Binding this site on a winged helix-turn-helix transcriptional regulator from Chloroflexota means covering a largely nonpolar surface while accommodating the charged and polar side chains that border it. The surface is mostly helical, and it draws on two stretches that lie far apart in the sequence. The target, which may be a single domain of the full protein, has the sequence MSPEIEAEILLLHQQVCYALGDPTRILLLYILKDGPKSVGELTDLMRLPQSTVSRHLRVLRERSIVHAEKRGTSNLYTINDLRVVEALDMLRQVLNQQLADQAKLTAAIQSSNLPDEINHFTLRSK

The starting design is a helical minibinder of 84 residues, with the sequence SKEQKELFDFMLTLALFAVVAADAMKKGASEKERQRFIEQAKVLGERAKKFKGNPLFEKFVPEMKKKMPPARDIYNAFVEGLNQ

Predicted structure:
Amino acid sequence: MSPEIEAEILLLHQQVCYALGDPTRILLLYILKDGPKSVGELTDLMRLPQSTVSRHLRVLRERSIVHAEKRGTSNLYTINDLRVVEALDMLRQVLNQQLADQAKLTAAIQSSNLPDEINHFTLRSK
Amino acid sequence: SKEQKELFDFMLTLALFAVVAADAMKKGASEKERQRFIEQAKVLGERAKKFKGNPLFEKFVPEMKKKMPPARDIYNAFVEGLNQ
Repeated sequence: MSPEIEAEILLLHQQVCYALGDPTRILLLYILKDGPKSVGELTDLMRLPQSTVSRHLRVLRERSIVHAEKRGTSNLYTINDLRVVEALDMLRQVLNQQLADQAKLTAAIQSSNLPDEINHFTLRSK
Repeated sequence: SKEQKELFDFMLTLALFAVVAADAMKKGASEKERQRFIEQAKVLGERAKKFKGNPLFEKFVPEMKKKMPPARDIYNAFVEGLNQ
């Protein structure tokens, strides 16, 4: 396979996964998808210290996932490309389906009268 | 775990690739851009082989397909790489 294509894929992976590998930063993006917000608004919505919110916003800004515009005395943060949220939505759909299947399995086990010890021994590898 | 993190990071990369590729095809990407996406998809599919059989990954592939009707050839290249 072409080394140039492999390098492009690796770079994409590194840029995105570092920035989005943190639950707080993912939540920030979901709040920002509804429009620009100041650090104060984000702090209030997330119920986190301002220093924590500012640190995460710096990571997102340095990776060009968000940008800041000065408005009066405040900086407003905006997502640069909403396709990042669309990608996160895809992962959420997968996770939601997994949780739904686990709930169906739990209900089936409760109605089947199977002993827990037998279920323990018959677990299949994932 | 590190293996779960690796899978999660890879699926995030795939999700972004799928969204970007589908958007580009919807907007009328050039044949050169289309071929570049096909080559990237083949590499991603080959790298995905190690996750075959993982329940979370197996649920992810149909969601990726749902996003890619404008980019069906690119999705097919991913599947070709995955099953090669």

Every structure and binding effect described here is computed rather than measured, and remains a prediction however plausible it seems. In the starting model, binder helix 1 bridges the target's two stretches, from L12–L20 to R83–L91. Helix 2 lies along the target's N-terminal residues, and helix 3 follows the target from M90 to D101. Each step makes a substitution in the incumbent, the best design so far, and is judged against it.

The first step, R47N, yields what is predicted to be an equivalent binder. R47, in binder helix 2, only grazes the target's E6 and I9, and the shorter asparagine keeps no lasting contact. The arginine apparently contributes little despite the nearby glutamate. The starting design remains the incumbent.

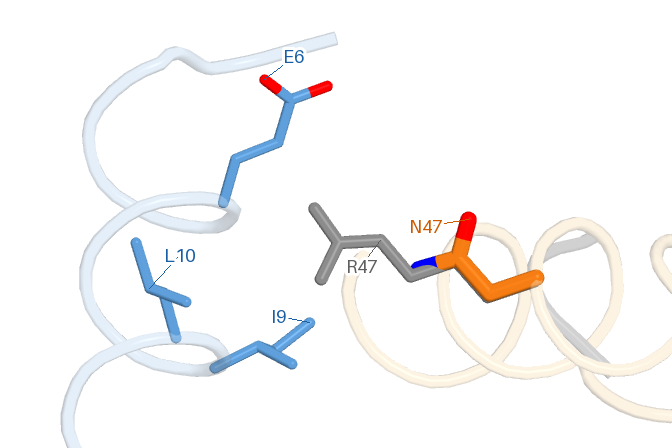
R47N beside the target's E6, I9 and L10, with the old side chain in gray, the new one in orange and target residues in blue. Throughout, dashed lines are the polar contacts of just the one model drawn; the text counts only contacts that most of the models share.

V19L leaves the modelled stability of the complex essentially unchanged. V19, in binder helix 1, rests against the target's R83 and E86, and leucine extends that reach to A87 and M90. Among other small shifts, binder D23 loses its packing against the target's R83. There seems to be room for a larger side chain but no net reward, and valine stays.

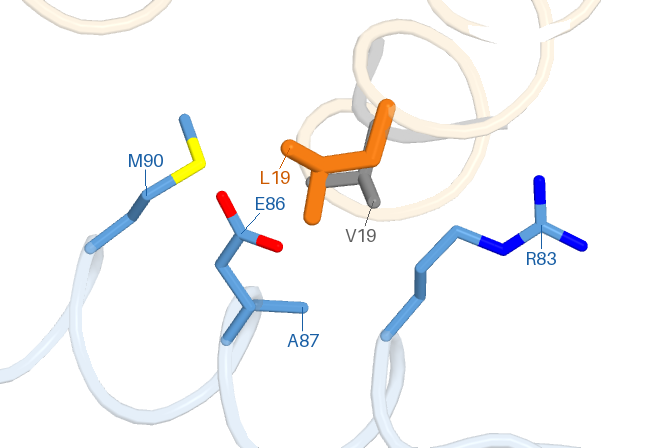
V19L with the target's R83, E86, A87 and M90.

Relative to the incumbent, E46D is expected to bind about the same. E46, in binder helix 2, brushes the target's M1, whereas aspartate has no consistent partner. Shortening the side chain while keeping its charge sacrifices only a marginal contact, and the substitution is not retained.

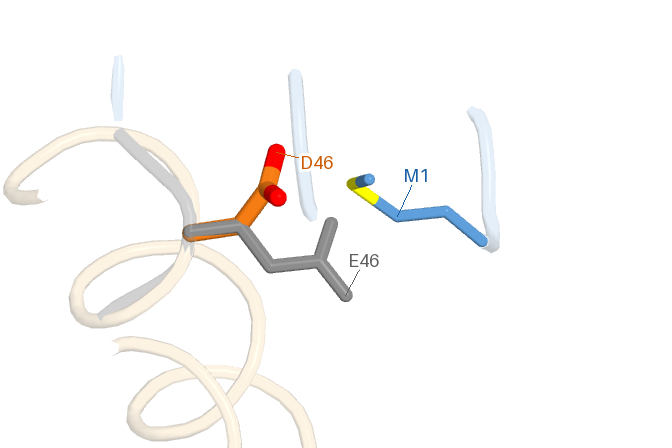
E46D near the target's M1.

The D9E variant is computed to be an equivalent binder. Either acid at this position in binder helix 1 lies against the target's C17, so the extra methylene seems easily accommodated. Elsewhere, binder F8 reaches the target's I26 and binder L12 reaches A87, while packing against the target's R83 and Q97 lapses. With no net gain, D9 is kept.

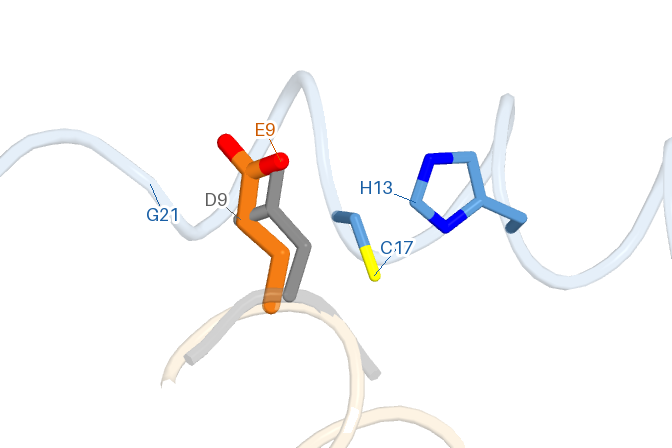
D9E with the target's H13, C17 and G21.

K42M is predicted to leave the complex as stable as before. K42, in binder helix 2, makes only glancing contact with the target's M1, and methionine forms no lasting contact at all. A nonpolar side chain presumably has nothing to bury itself against here, and the incumbent stands.

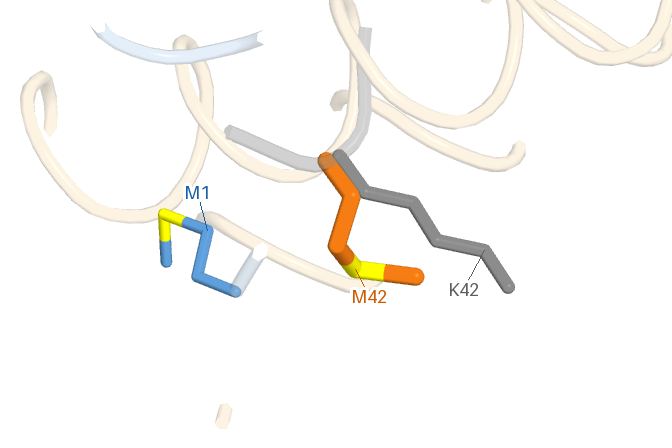
K42M near the target's M1.

Compared with the incumbent, V19A is predicted to bind worse. Where the binder's valine sits firmly against the target's R83 and E86, alanine hardly reaches them. Charged residues have nonpolar stems that offer packing surface, and a lone methyl group is likely too small to cover them. The substitution is discarded.

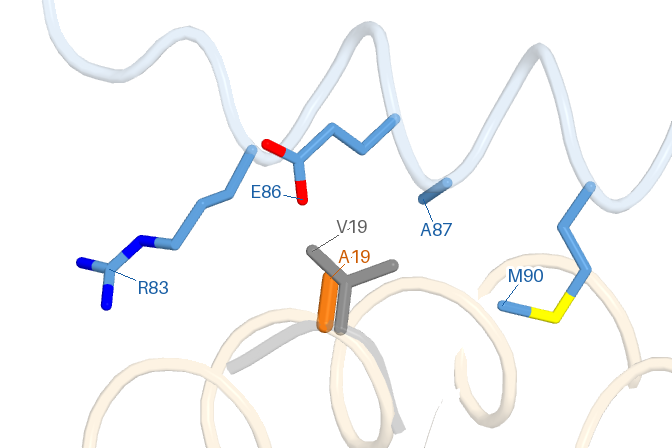
V19A with the target's R83, E86, A87 and M90.

For V19I, the predicted verdict is an equivalent binder. Isoleucine preserves the contacts with the target's R83 and E86 and adds A87, while binder D23 again loses its packing against R83. Taken together, the variants at binder position 19 suggest a size threshold that valine already meets, and valine is carried forward.

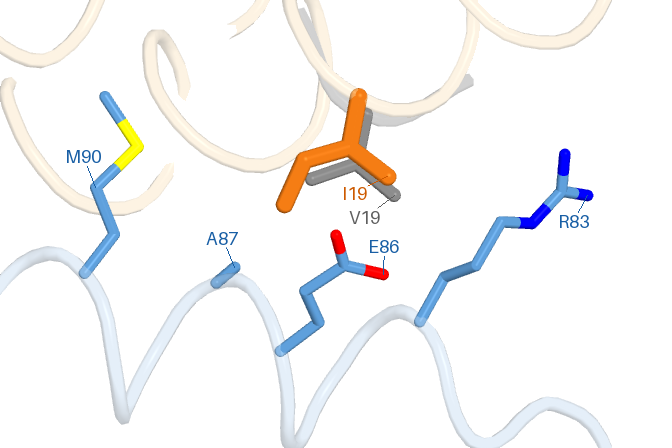
V19I with the target's R83, E86, A87 and M90.

P70D has no appreciable effect on the computed stability of the complex. The position lies in a binder loop, where neither proline nor aspartate engages the target. Distance from the interface probably explains why so different a side chain is tolerated. The starting design is still the incumbent.

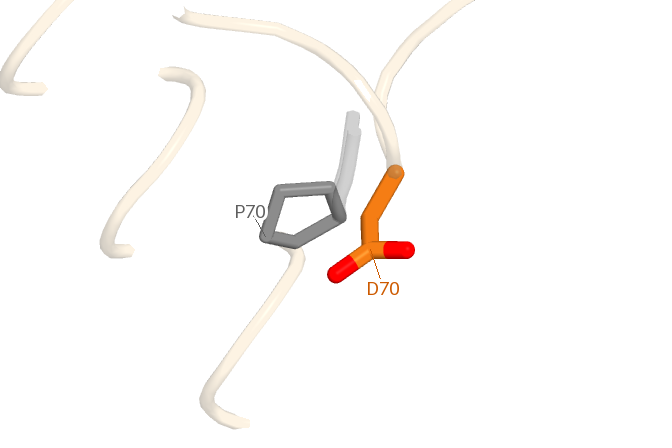
P70D, with no target residue close enough to be drawn.

Relative to the incumbent, E46K is predicted to bind better. The lysine has no steady partner and loses even the glutamate's slight touch on the target's M1, so its own contacts do not explain the gain. New contacts appear instead on binder helix 1: K5 hydrogen-bonds to the backbone of the target's G21, while binder F8 and F10 meet the target's I26 and H13, respectively. Since aspartate made no difference, the charge reversal may be what matters, perhaps because the target's N-terminal helix is acidic. E46K becomes the incumbent.

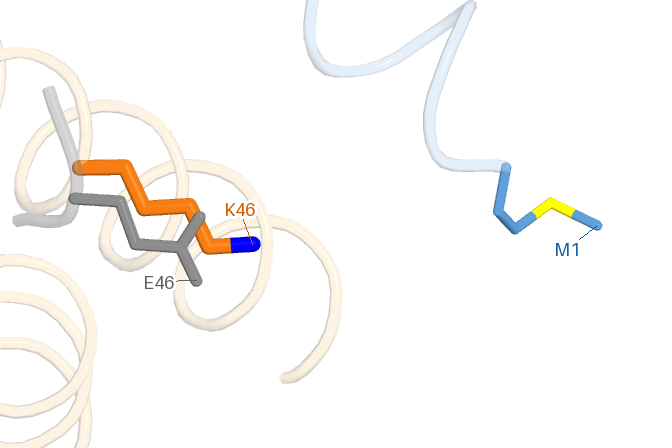
E46K near the target's M1.

The F60D variant is predicted to be a severely impaired binder. F60, in binder helix 3, covers the target's M90, L91 and V94. With aspartate, the binder cannot be placed reliably on the target, so no new contacts can be assigned. The likely cause is the loss of a broad aromatic surface, compounded by the cost of taking a carboxylate out of water. F60 is retained.

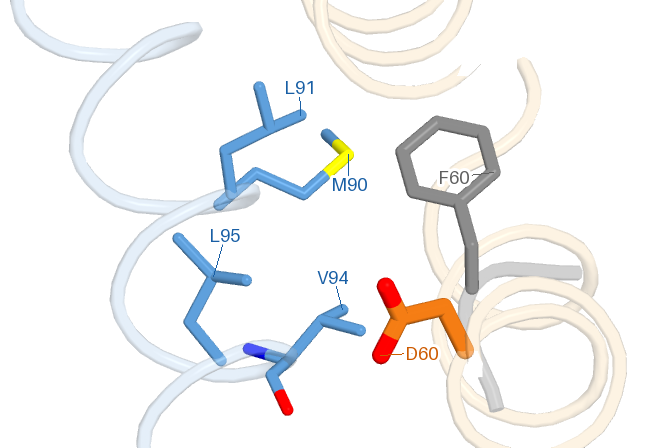
F60D, laid onto the earlier design's pose, with the target's M90, L91, V94 and L95.

R36E destabilizes the modelled complex. R36, in binder helix 2, lies against the target's I5 and forms a salt bridge with its E8. Glutamate keeps neither interaction and would be expected to repel E8. The helix 1 contacts that arrived with E46K also disappear, which suggests that the disturbance spreads beyond the lost ion pair. Arginine stays.

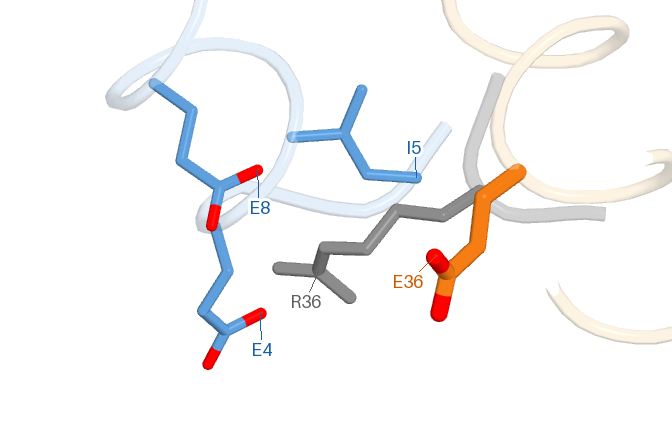
R36E with the target's E4, I5 and E8.

Against the incumbent, L16D is expected to bind worse. L16, in binder helix 1, contacts the target's A87, whereas aspartate meets the target's V16. Binder F10 also loses the target's H13, and binder L12 loses A87. The new contact is probably of little value, because valine offers a carboxylate neither a countercharge nor a hydrogen bond. The substitution is rejected.

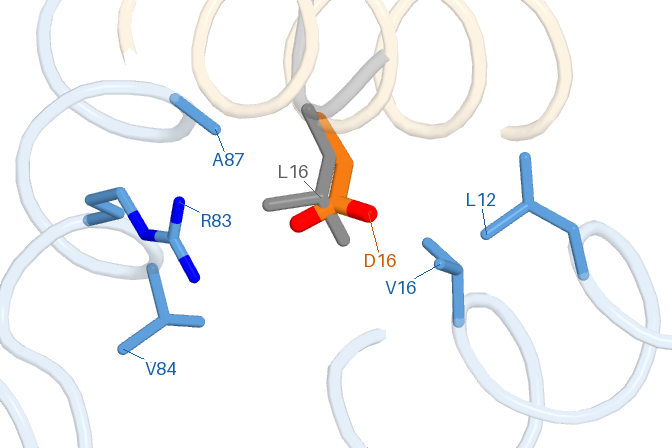
L16D with the target's L12, V16, R83, V84 and A87.

K59I gives an equivalent binder in the prediction. K59, in binder helix 3, runs alongside the target's Q97 and Q98 and forms a salt bridge with D101. Isoleucine gives up D101, keeps the glutamines and picks up V94. Either the added nonpolar contact offsets the loss or this peripheral salt bridge is worth little, and the incumbent keeps its lysine.

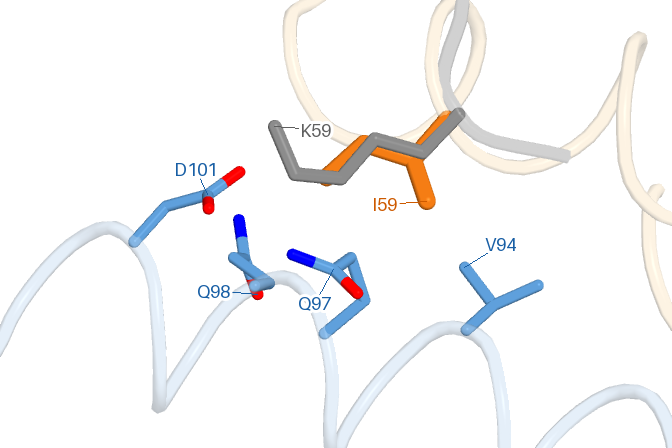
K59I with the target's V94, Q97, Q98 and D101.

L44Q is computed to destabilize the complex. L44, in binder helix 2, sits against the target's I9, a contact that glutamine fails to hold in this model. The helix 1 contacts with the target's G21, I26 and H13 gained with E46K are lost too, although others form with C17 and V84. A polar amide appears to be a poor partner for isoleucine, and leucine is kept.

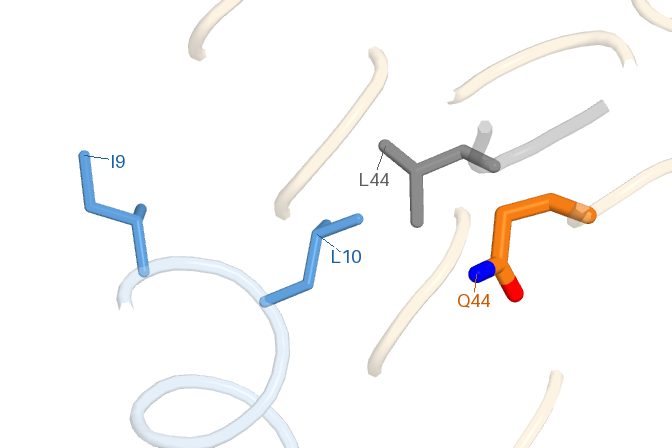
L44Q with the target's I9 and L10.

Relative to the incumbent, L12R is predicted to bind far worse. The binder's L12, in helix 1, nestles among the target's V16, L20, A87, L88 and L91, where the two stretches of the site meet. The arginine variant yields no dependable bound arrangement. A long, charged side chain is presumably incompatible with this hydrophobic pocket, and the incumbent is unchanged.

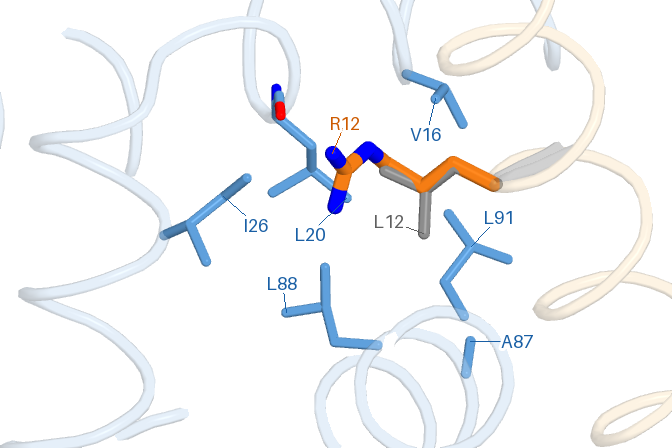
L12R, laid onto the earlier design's pose, with the target's V16, L20, I26, A87, L88 and L91.

For R47M, the predicted verdict is an improved binder. In place of the arginine's faint contacts with the target's E6 and I9, methionine settles against I9 and L10. Asparagine brought no benefit here, so the gain probably comes from supplying a flexible nonpolar side chain that reaches these aliphatic residues, rather than from simply removing the charge. E46K/R47M becomes the incumbent.

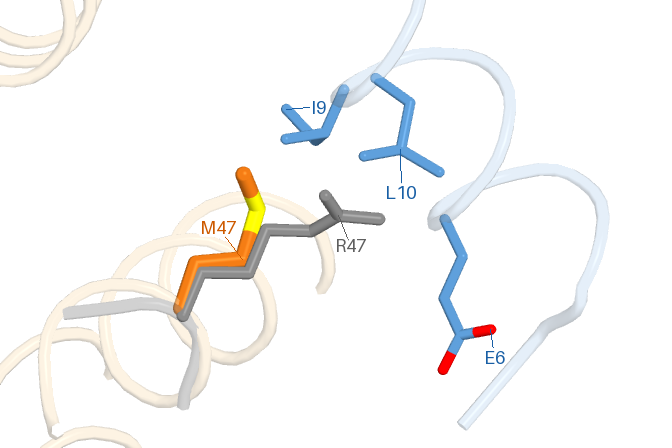
R47M with the target's E6, I9 and L10.

L44Q, now made in the E46K/R47M background, strongly destabilizes the predicted complex. This time glutamine remains against the target's I9, as leucine does, but binder K5 loses its hydrogen bond to G21, binder L12 loses A87, and binder T13 loses the target's L12. Both tests suggest that the position needs nonpolar character, which proximity alone cannot replace. The contacts do not explain why the penalty is larger here, and L44 is retained.

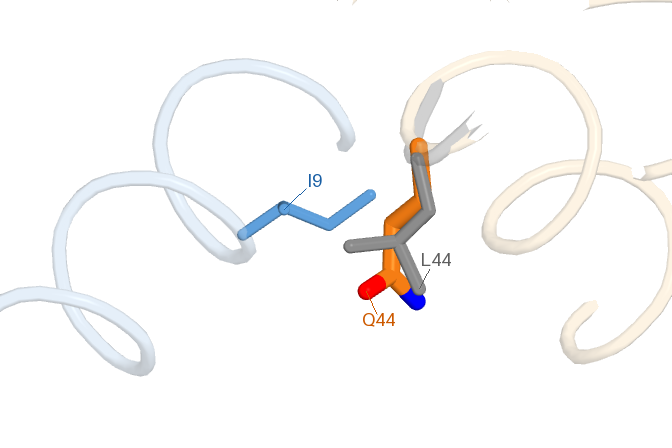
L44Q beside the target's I9.

The best design overall is E46K/R47M, which is predicted to bind far better than the starting design and has a confidently modelled interface. Its sequence is SKEQKELFDFMLTLALFAVVAADAMKKGASEKERQRFIEQAKVLGKMAKKFKGNPLFEKFVPEMKKKMPPARDIYNAFVEGLNQ

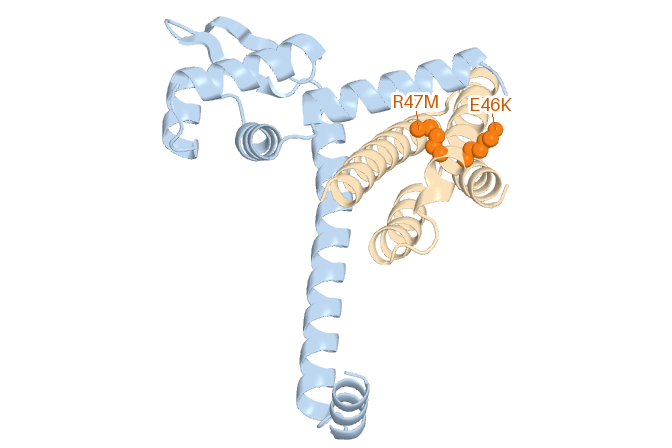
The final complex, with the target in pale blue, the binder in pale orange and the side chains that differ from the start as orange spheres.

For this target, the predictions favor a binder that covers the nonpolar surface with nonpolar side chains. The interface depends most on leucine at binder position 12, in the pocket between the target's V16, L20 and A87–L91, and on phenylalanine at 60, over the target's M90 and V94. Binder position 16 suits leucine, and position 19 needs a side chain of about valine's size or slightly larger against the target's R83 and E86. On helix 2, leucine at 44 and methionine at 47 together cover the target's I9 and L10.

At the margins, the models favor arginine at binder position 36, paired with the target's E8, and lysine over an acid at 46, although that benefit appears indirect. Binder positions 9, 42, 59 and 70 tolerate the substitutions tried without gaining from them. The changes to avoid are a charge at binder position 12, an acid at 16, 36 or 60, a polar amide at 44, and a side chain as small as alanine at 19.